# Designing a minibinder against a bacterial Mrr domain protein

A phenylalanine on one of the target's helices offers a binder a broad aromatic face, in a site that also holds aliphatic, polar and charged side chains. The target is a bacterial restriction endonuclease type IV Mrr domain-containing protein, and the binder is a helical miniprotein of 65 residues.

Target sequence: MIRSLGWDGLRALWDNIENRSTPGWDPGQAFEYLVIRAFQLDGARVKWPYTVRLFDEVVEQIDGAVHCAGLSCLVESKDFADKAVDINPIAKLRNQLLRRPVGTVGLLFSRTGFTNAAVNLSCFSLPQAILLWNGDEIRYALEQERICELLTLKYCGAVEYGVSNYNVILRGI

Starting binder: SKADEIATDMLSIRRADASSPADLDRLARGLDDFADYGFLDIYDAFVDILRRSPNPGWRRVADAQ

The two are predicted to dock like this:
């Protein structure tokens, strides 16, 4: 079933995701939808869900793609119950970015945050930009209703300081 | 995670122009560990990072793969 939640609906969904109770959703799909829908509500062009085929075979499954603020991004979200995202998803996303036009950005969203090794590999992945979003930043984006502008801030942090996890909350609006 | 442990050990030399035989051996052992544990996406990522390095020792480690 396609859902058409507005911002209030997304904030309520985020509360359910944080409470680990999303009836009517397959595990992890609520989080994927929330991230992509937030971009869509802010005016981004989105593709979700999507698969990549080669010779009529599925070769990649990607959570989504978003296009906004002059950036084209591959989106991955990980909704782990009680552990930070480790280095494995970073490496996978980096490899997918190598098969995209130069300048394609990776976005990785984790309610539980990232290990130090994951942050370090994402910084080493430059020039493949992989931008990391934690749970506090996701809630902030839902409150501000301007996730595309926050994406620009995080991307500027990567350009200016070489960091993958520039915290959009500290720089605000 | 075990992948995090291997990567952390390899990256401990990141800030230096680390070209000592011991540093290069640490990188090579990390790649072997990634392959042995089946962390193939991580293995590929680190080989690519090493291959693109301005450090010729790092490039040699990658080229030996």
């Amino acid at each position: 079933m396609i859902r058409s939640l507005g911002w209030d609906g997304l904030r309520a969904l985020w509360d359910n995701i944080e409470n680990r109770s999303t009836p009517g959703w397959d595990p992890g799909q609520a989080f994927e939808y929330l991230v992509i829908r937030a971009f869509q509500l802010d005016g981004a062009r989105v593709k979700w869900p999507y698969t990549v085929r080669l010779f009529d075979e599925v070769v990649e499954q990607i959570d989504g793609a978003v296009h906004c603020a002059g950036l084209s991004c591959l989106v991955e979200s990980k909704d782990f119950a009680d552990k930070a995202v480790d280095i494995n998803p970073i490496a996978k996303l980096r490899n997918q970015l190598l098969r995209r036009p130069v300048g394609t950005v990776g976005l990785l969203f984790s309610r539980t945050g990232f290990t130090n090794a994951a942050v370090n590999l994402s910084c080493f992945s430059l020039p493949q930009a992989i931008l990391l979003w934690n749970g506090d930043e996701i809630r902030y984006a839902l409150e501000q209703e301007r996730i595309c502008e926050l994406l620009t801030l995080k991307y500027c942090g990567a350009v200016e300081y070489g960091v993958s996890n520039y915290n959009v909350i500290l720089r605000g609006i | 995670s075990k992948a995090d442990e291997i990567a952390t050990d390899m990256l401990s030399i990141r800030r230096a122009d680390a070209s000592s035989p011991a540093d290069l051996d640490r990188l090579a052992r990390g790649l072997d560990d990634f392959a042995d544990y089946g962390f193939l996406d991580i293995y590929d990522a680190f080989v690519d990072i090493l291959r693109r390095s301005p450090n010729p020792g790092w490039r040699r480690v990658a080229d030996a793969q």

All structures here are modelled, so every effect on binding is a prediction, not a measurement.

At the start, the binder meets the target through its N-terminus and its first and third helices. Substitutions are always in the binder, and each candidate is built on the running best and compared with it.

## 1. Ser1→Asp

Ser1→Asp is predicted to weaken binding. The N-terminal serine rests against the target's Asp86 and hydrogen-bonds to it, whereas aspartate only grazes that residue. Replacing a hydrogen-bond donor with a negative charge beside a carboxylate is the likely problem, and Ser1 stays.

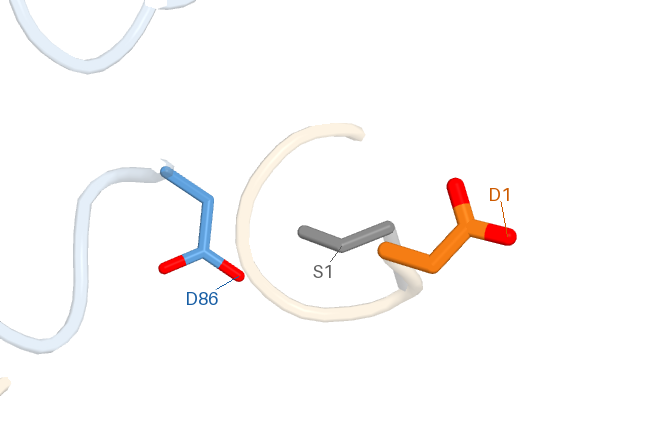
Ser1→Asp beside target Asp86, with the old side chain in gray, the new one in orange and the target residue in blue. Here and below, any dashes link polar atoms that lie close in one sampled model; only those that persist from model to model count as bonds in the text.

## 2. Ser1→Tyr + Arg14→Asp + Ala45→Gly

Ser1→Tyr + Arg14→Asp + Ala45→Gly ranks far worse and is dropped. Beforehand, Ser1 bonds to target Asp86, Arg14 in helix 1 lies against target Phe124, and Ala45 in helix 3 skims target Ala91, Arg94 and Asn95. The candidate cannot be placed reliably, so its contacts are unknown. Glycine may destabilize the helix, but no substitution can be blamed individually.

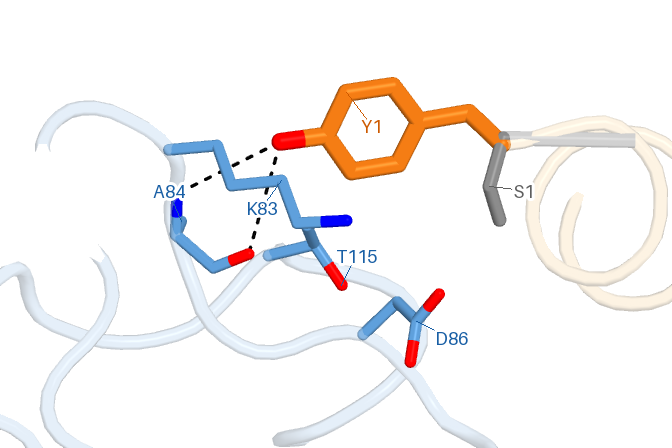
Ser1→Tyr with target Lys83, Ala84, Asp86 and Thr115.

## 3. Ala45→Phe

Ala45→Phe is predicted to strengthen binding greatly. Where alanine hardly reaches the target from helix 3, the ring sits against target Ala91, Arg94, Leu121, Phe124 and Ser125. It appears to fill a largely nonpolar hollow between two helices. Nearby, binder Asp41 loses a backbone hydrogen bond to target Asn95, and binder Ala3 meets target Ile87 while Phe46 leaves it. This candidate becomes the running best.

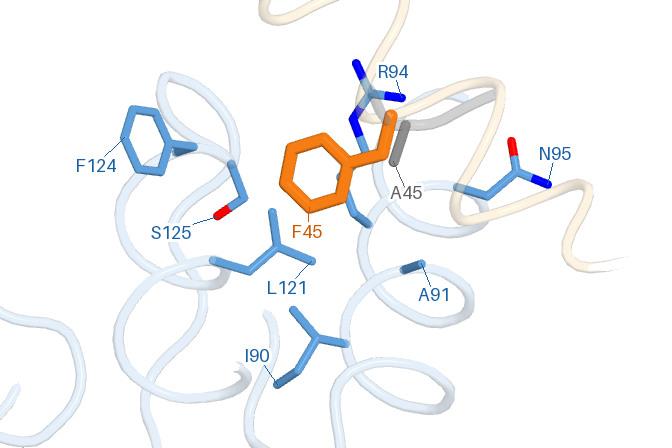
Ala45→Phe among target Ile90, Ala91, Arg94, Asn95, Leu121, Phe124 and Ser125.

## 4. Arg14→Val + Asp48→Glu + Arg52→Trp

Arg14→Val + Asp48→Glu + Arg52→Trp ranks about level with the running best. Valine keeps the contact with target Phe124. In helix 3, Glu48 still touches target Arg94 but lacks the salt bridge. Trp52 gives up a hydrogen bond to the backbone of target Leu126, while also removing a positive charge near Arg94. These effects may cancel or may each be small, and none of the substitutions is kept.

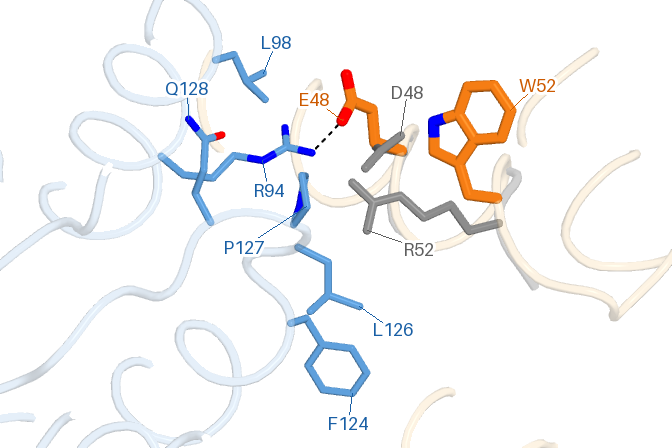
Asp48→Glu + Arg52→Trp near target Arg94, Phe124, Leu126 and Pro127.

## 5. Phe34→Leu + Phe39→Tyr + Ile42→Ala

With Phe34→Leu + Phe39→Tyr + Ile42→Ala, the design is expected to be a stronger binder. Position 34 in helix 2 has no lasting contact with the target, and either ring at loop position 39 just brushes target Asn88. In helix 3, Ala42 surrenders most of isoleucine's contact with target Ile87, Asn88 and Ala91.

The gains appear elsewhere: binder Ala7 reaches target Ile87, Leu11 reaches target Leu121, and Asp41 regains its backbone hydrogen bond to target Asn95. A smaller residue at 42 may let the helices settle closer, although its effect is not isolated. All three substitutions are carried forward.

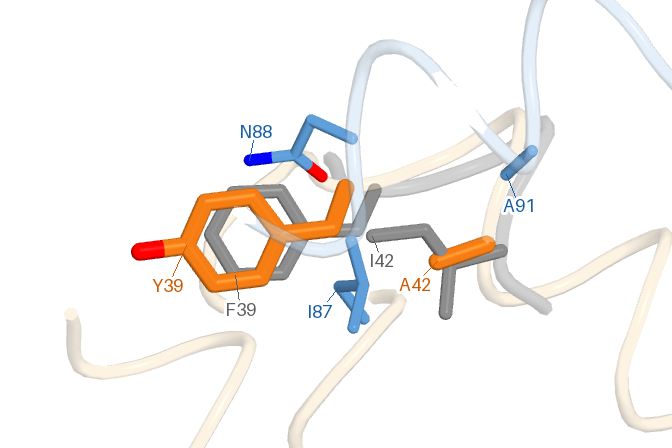
Ile42→Ala + Phe39→Tyr beside target Ile87, Asn88 and Ala91.

## 6. Leu11→Ile + Ala42→Tyr + Phe45→Val

Leu11→Ile + Ala42→Tyr + Phe45→Val is far inferior by the score and is set aside. In the running best, Leu11 in helix 1 touches target Asn120, Leu121 and Phe124, Ala42 lies close to the target surface, and Phe45 fills the hollow. No dependable bound arrangement emerges for the candidate. Losing the ring, crowding position 42 and putting β-branched residues into helices could all contribute.

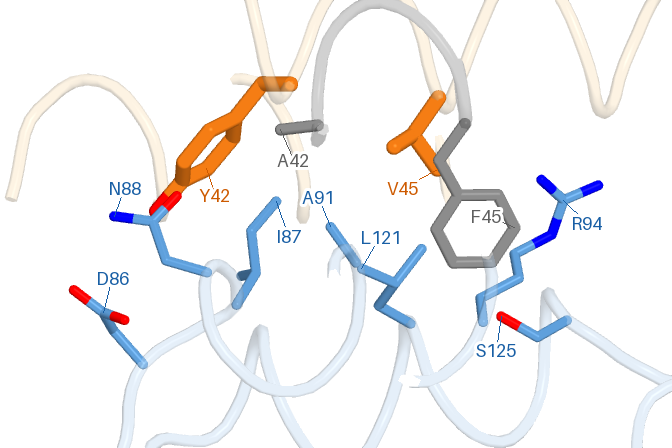
Phe45→Val + Ala42→Tyr with target Ile87, Asn88, Ala91, Arg94, Leu121 and Ser125.

## 7. Trp58→His

Trp58→His is predicted to improve binding. Neither side chain at this helix 4 position engages the target consistently, and the only new contact is between binder Arg15 and target Phe124. An indirect effect on the binder's fold is possible, but the contacts offer no clear explanation. His58 joins the running best.

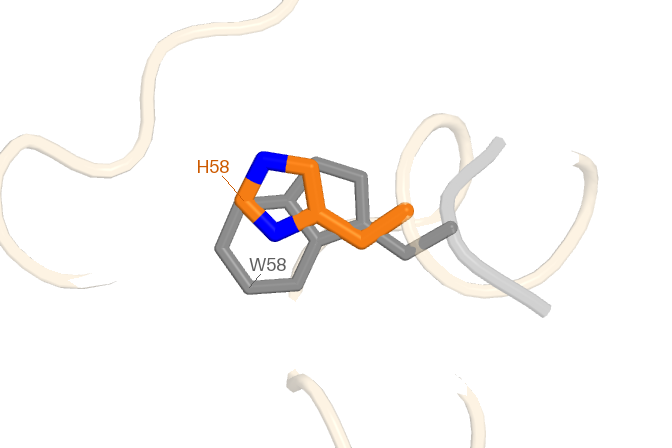
Trp58→His, with no target residue near enough to be drawn.

## 8. Phe45→Asn + Phe46→Tyr + Asp48→Asn

Phe45→Asn + Phe46→Tyr + Asp48→Asn is expected to give a much weaker binder. Asn45 hydrogen-bonds to target Asn95 and the backbone of Ala91, but no longer reaches Leu121, Phe124 or Ser125. Tyr46 stays against target Leu121, which binder Leu11 now misses, and Asn48 cannot form the salt bridge to target Arg94. The new hydrogen bonds probably fail to repay the lost nonpolar burial, though the three substitutions cannot be separated. The running best stands.

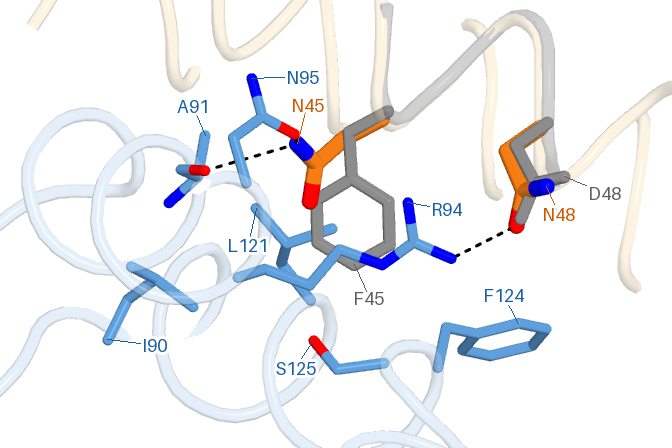
Phe45→Asn + Asp48→Asn among target Ala91, Arg94, Asn95, Leu121, Phe124 and Ser125.

## 9. Arg52→Leu

Arg52→Leu leaves predicted binding essentially unchanged. In the running best, this helix 3 arginine only skims the target's loop residues Leu126 and Pro127, and leucine finds no regular partner. There seems to be little to lose at this edge of the site, and Arg52 is retained.

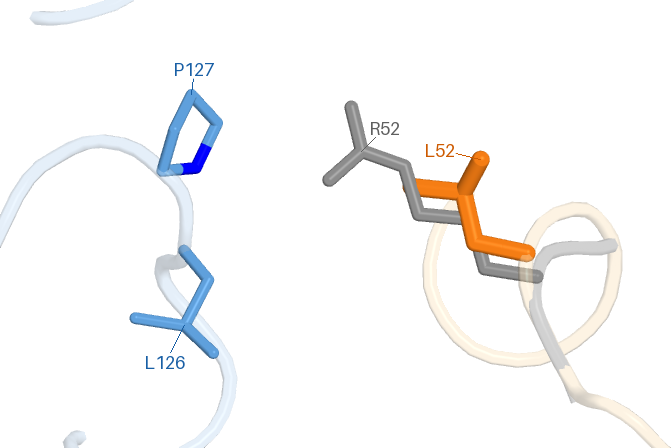
Arg52→Leu near target Leu126 and Pro127.

## 10. Tyr39→His

Tyr39→His ties with the running best by the score. Histidine hydrogen-bonds to target Asn88, which tyrosine only brushes. A bond from a peripheral loop may be worth little because water competes for both partners. The substitution is not adopted.

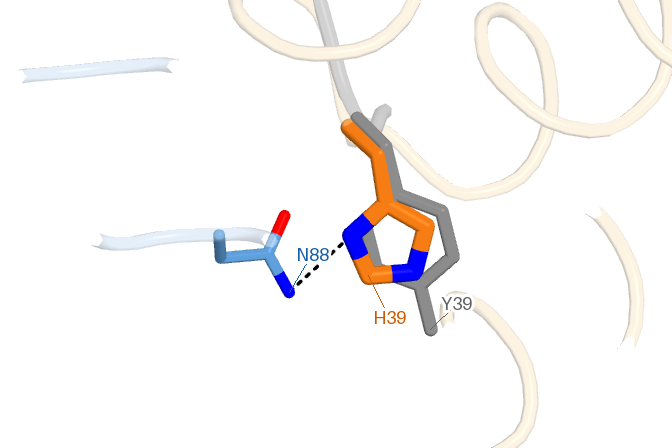
Tyr39→His beside target Asn88.

## 11. Ala3→Phe

Ala3→Phe is predicted to impair binding. Both residues touch target Ile87 from helix 1, and binder Tyr39 even gains contact with target Asn88, so the contacts do not account for the decline. The ring may be awkward to accommodate where a methyl group already reaches the target. Ala3 stays.

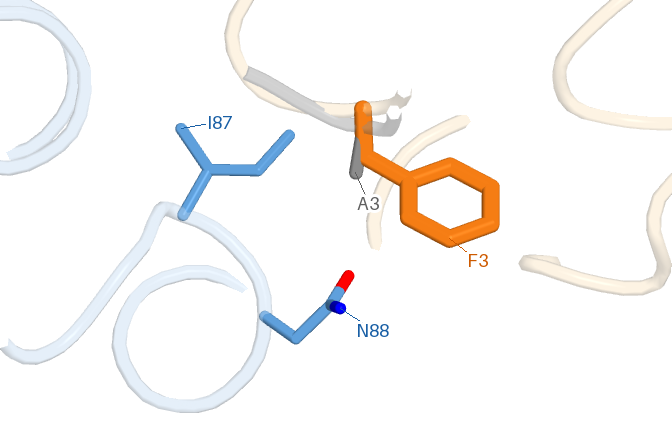
Ala3→Phe next to target Ile87 and Asn88.

## 12. Asp41→Tyr

Asp41→Tyr makes no appreciable difference to the ranking. In helix 3, aspartate lies against target Ala91 and Lys92 and hydrogen-bonds to Asn95. Tyrosine touches the same residues without that bond, while binder Tyr39 settles against target Asn88. Added surface contact may offset the lost polar interaction. Asp41 is kept.

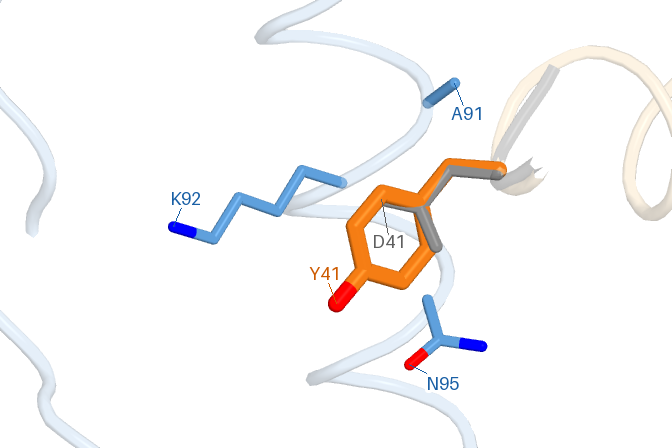
Asp41→Tyr with target Ala91, Lys92 and Asn95.

## 13. Ser12→Ala

After Ser12→Ala, the design is expected to bind about as well as before. Although it neighbours Leu11 in helix 1, position 12 makes no persistent contact with the target in either form, which fits the neutral result. The running best keeps its serine.

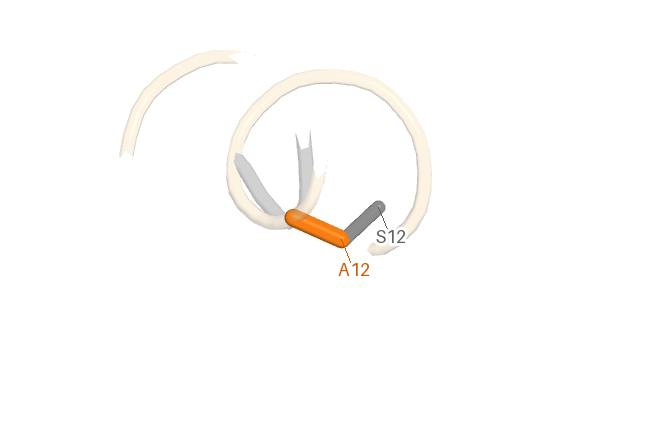
Ser12→Ala, with no target residue within drawing range.

## 14. Asp4→Thr

Asp4→Thr is inferior by the score. From helix 1, aspartate hydrogen-bonds to target Thr115 and the backbone of Ile87, and nestles against Asp86, Thr115 and Ala117. Threonine exchanges all this for a hydrogen bond to target Asp86, and binder Ser1 loses its close fit against that residue. The aspartate's network seems to outweigh the cost of sitting near a like charge, and Asp4 remains.

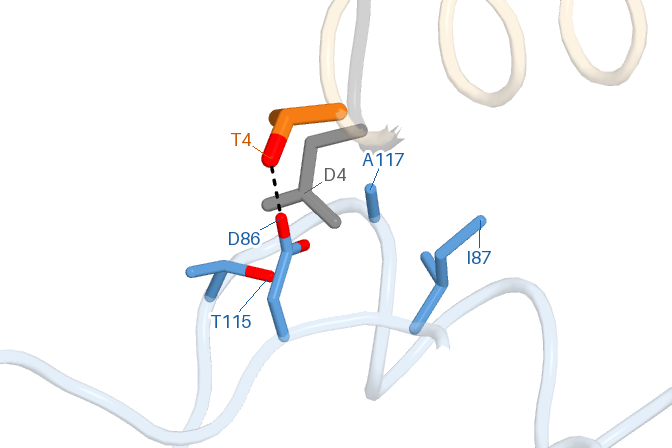
Asp4→Thr among target Asp86, Ile87, Thr115 and Ala117.

## 15. Asp41→Glu

Asp41→Glu ranks on a par with the running best. The longer acid touches target Ala91, Lys92 and Asn95 but drops the hydrogen bond to Asn95, and binder Tyr39 again meets target Asn88. As with tyrosine here, that bond appears replaceable. Glutamate is not carried forward.

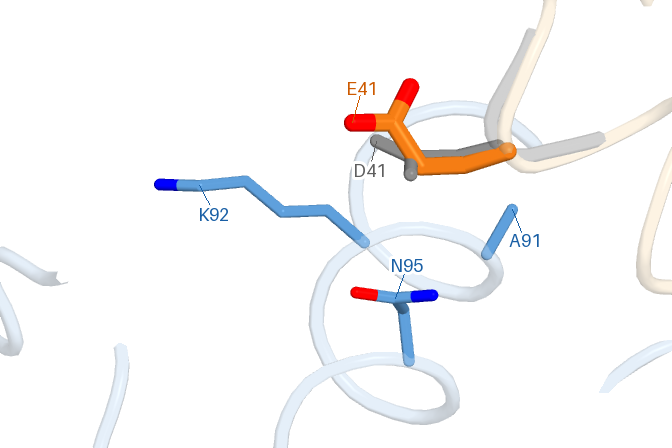
Asp41→Glu beside target Ala91, Lys92 and Asn95.

## 16. Leu11→Met

Predicted binding holds steady with Leu11→Met. Methionine preserves the contacts with target Asn120, Leu121 and Phe124 and extends to Ala117, while binder Arg15 slips away from Phe124. This patch seems to accept either nonpolar chain, and leucine stays.

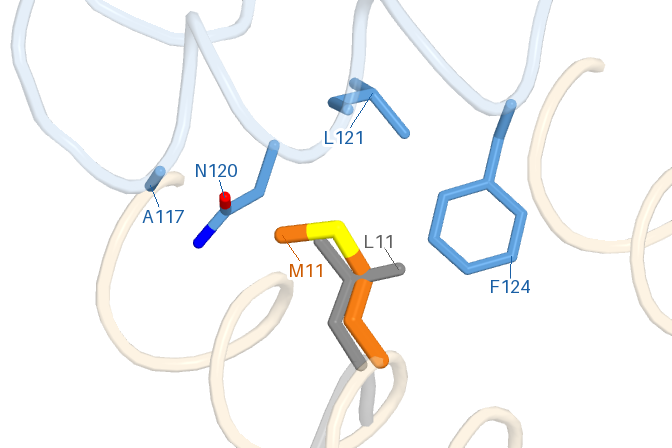
Leu11→Met against target Ala117, Asn120, Leu121 and Phe124.

## 17. Asp4→Leu

Asp4→Leu is predicted to weaken binding sharply. Leucine touches only target Thr115, and its side chain cannot hydrogen-bond to that residue or to the Ile87 backbone. Binder Ser1 loosens from target Asp86, and Leu11 shifts from target Asn120 to Ala117. The loss exceeds that with threonine, suggesting that this spot needs polar partners. The substitution is discarded.

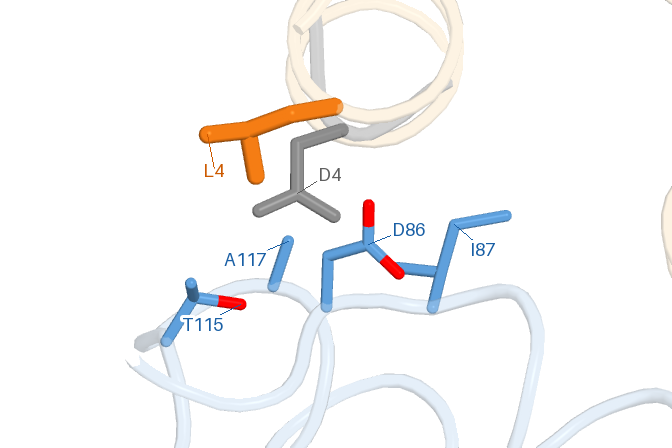
Asp4→Leu with target Asp86, Ile87, Thr115 and Ala117.

## 18. Ala3→Leu + Asp4→Leu + Phe45→Gln

Ala3→Leu + Asp4→Leu + Phe45→Gln ranks far worse, leaving the running best in place. Its position on the target is too uncertain to describe new contacts. It enlarges the residue facing target Ile87, removes the Asp4 hydrogen bonds and puts a polar chain in place of the Phe45 ring. Asp4→Leu is already very costly alone, so the share of the other two is unknown.

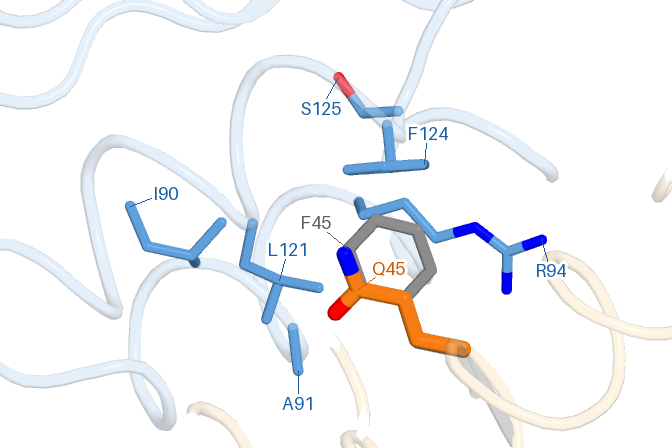
Phe45→Gln, with the candidate overlaid on the earlier design's pose, among target Ile90, Ala91, Arg94, Leu121, Phe124 and Ser125.

## The overall best design

Candidate 7 is the overall best. It carries Phe34→Leu + Phe39→Tyr + Ile42→Ala + Ala45→Phe + Trp58→His, ranks far better than the starting binder and has a confidently predicted interface.

Final binder: SKADEIATDMLSIRRADASSPADLDRLARGLDDLADYGYLDAYDFFVDILRRSPNPGHRRVADAQ

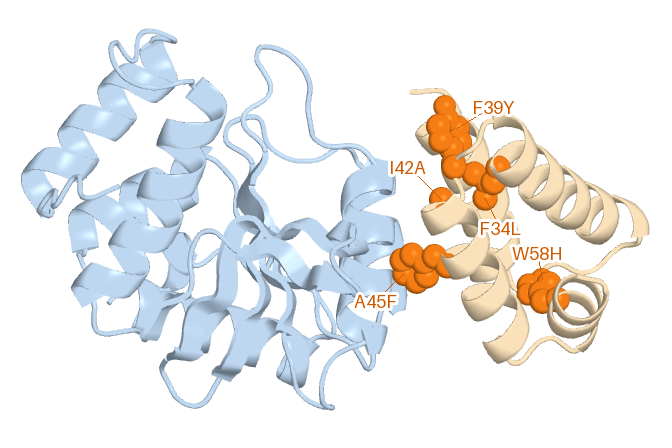
The whole final complex, with the target in pale blue, the binder in pale orange and the side chains that differ from the start as orange spheres.

## What this target wants from a binder

The predictions favor two anchors of different chemistry. One is a large nonpolar ring at binder position 45, lodged between target Ala91 and Arg94 on one helix and Leu121, Phe124 and Ser125 on the other. Phenylalanine alone brings a large gain over alanine. Every candidate with glycine, valine, asparagine or glutamine there fares far worse, although each carries other substitutions too. The second anchor is aspartate at position 4, hydrogen-bonded to target Thr115 and the Ile87 backbone, which neither threonine nor leucine can replace.

Around these anchors, the favored design covers target Leu121 and Phe124 with Leu11, Phe46 and Ile49, with Arg14 and Arg15 also against Phe124. Methionine serves about equally at 11. Small residues at 3, 7 and 42 face target Ile87, and Ser1 bonds to target Asp86. Asp48 pairs with target Arg94, though that salt bridge is not shown to be essential. Positions 12, 39, 41 and 52 tolerate the single substitutions tried, while position 58 shows that a residue outside the interface can still affect the ranking.

The predictions argue against an acid at position 1, a bulky ring at 3, a nonpolar residue at 4 and a small or polar one at 45. They also suggest that a new hydrogen bond is not enough by itself, especially when it comes at the expense of either anchor.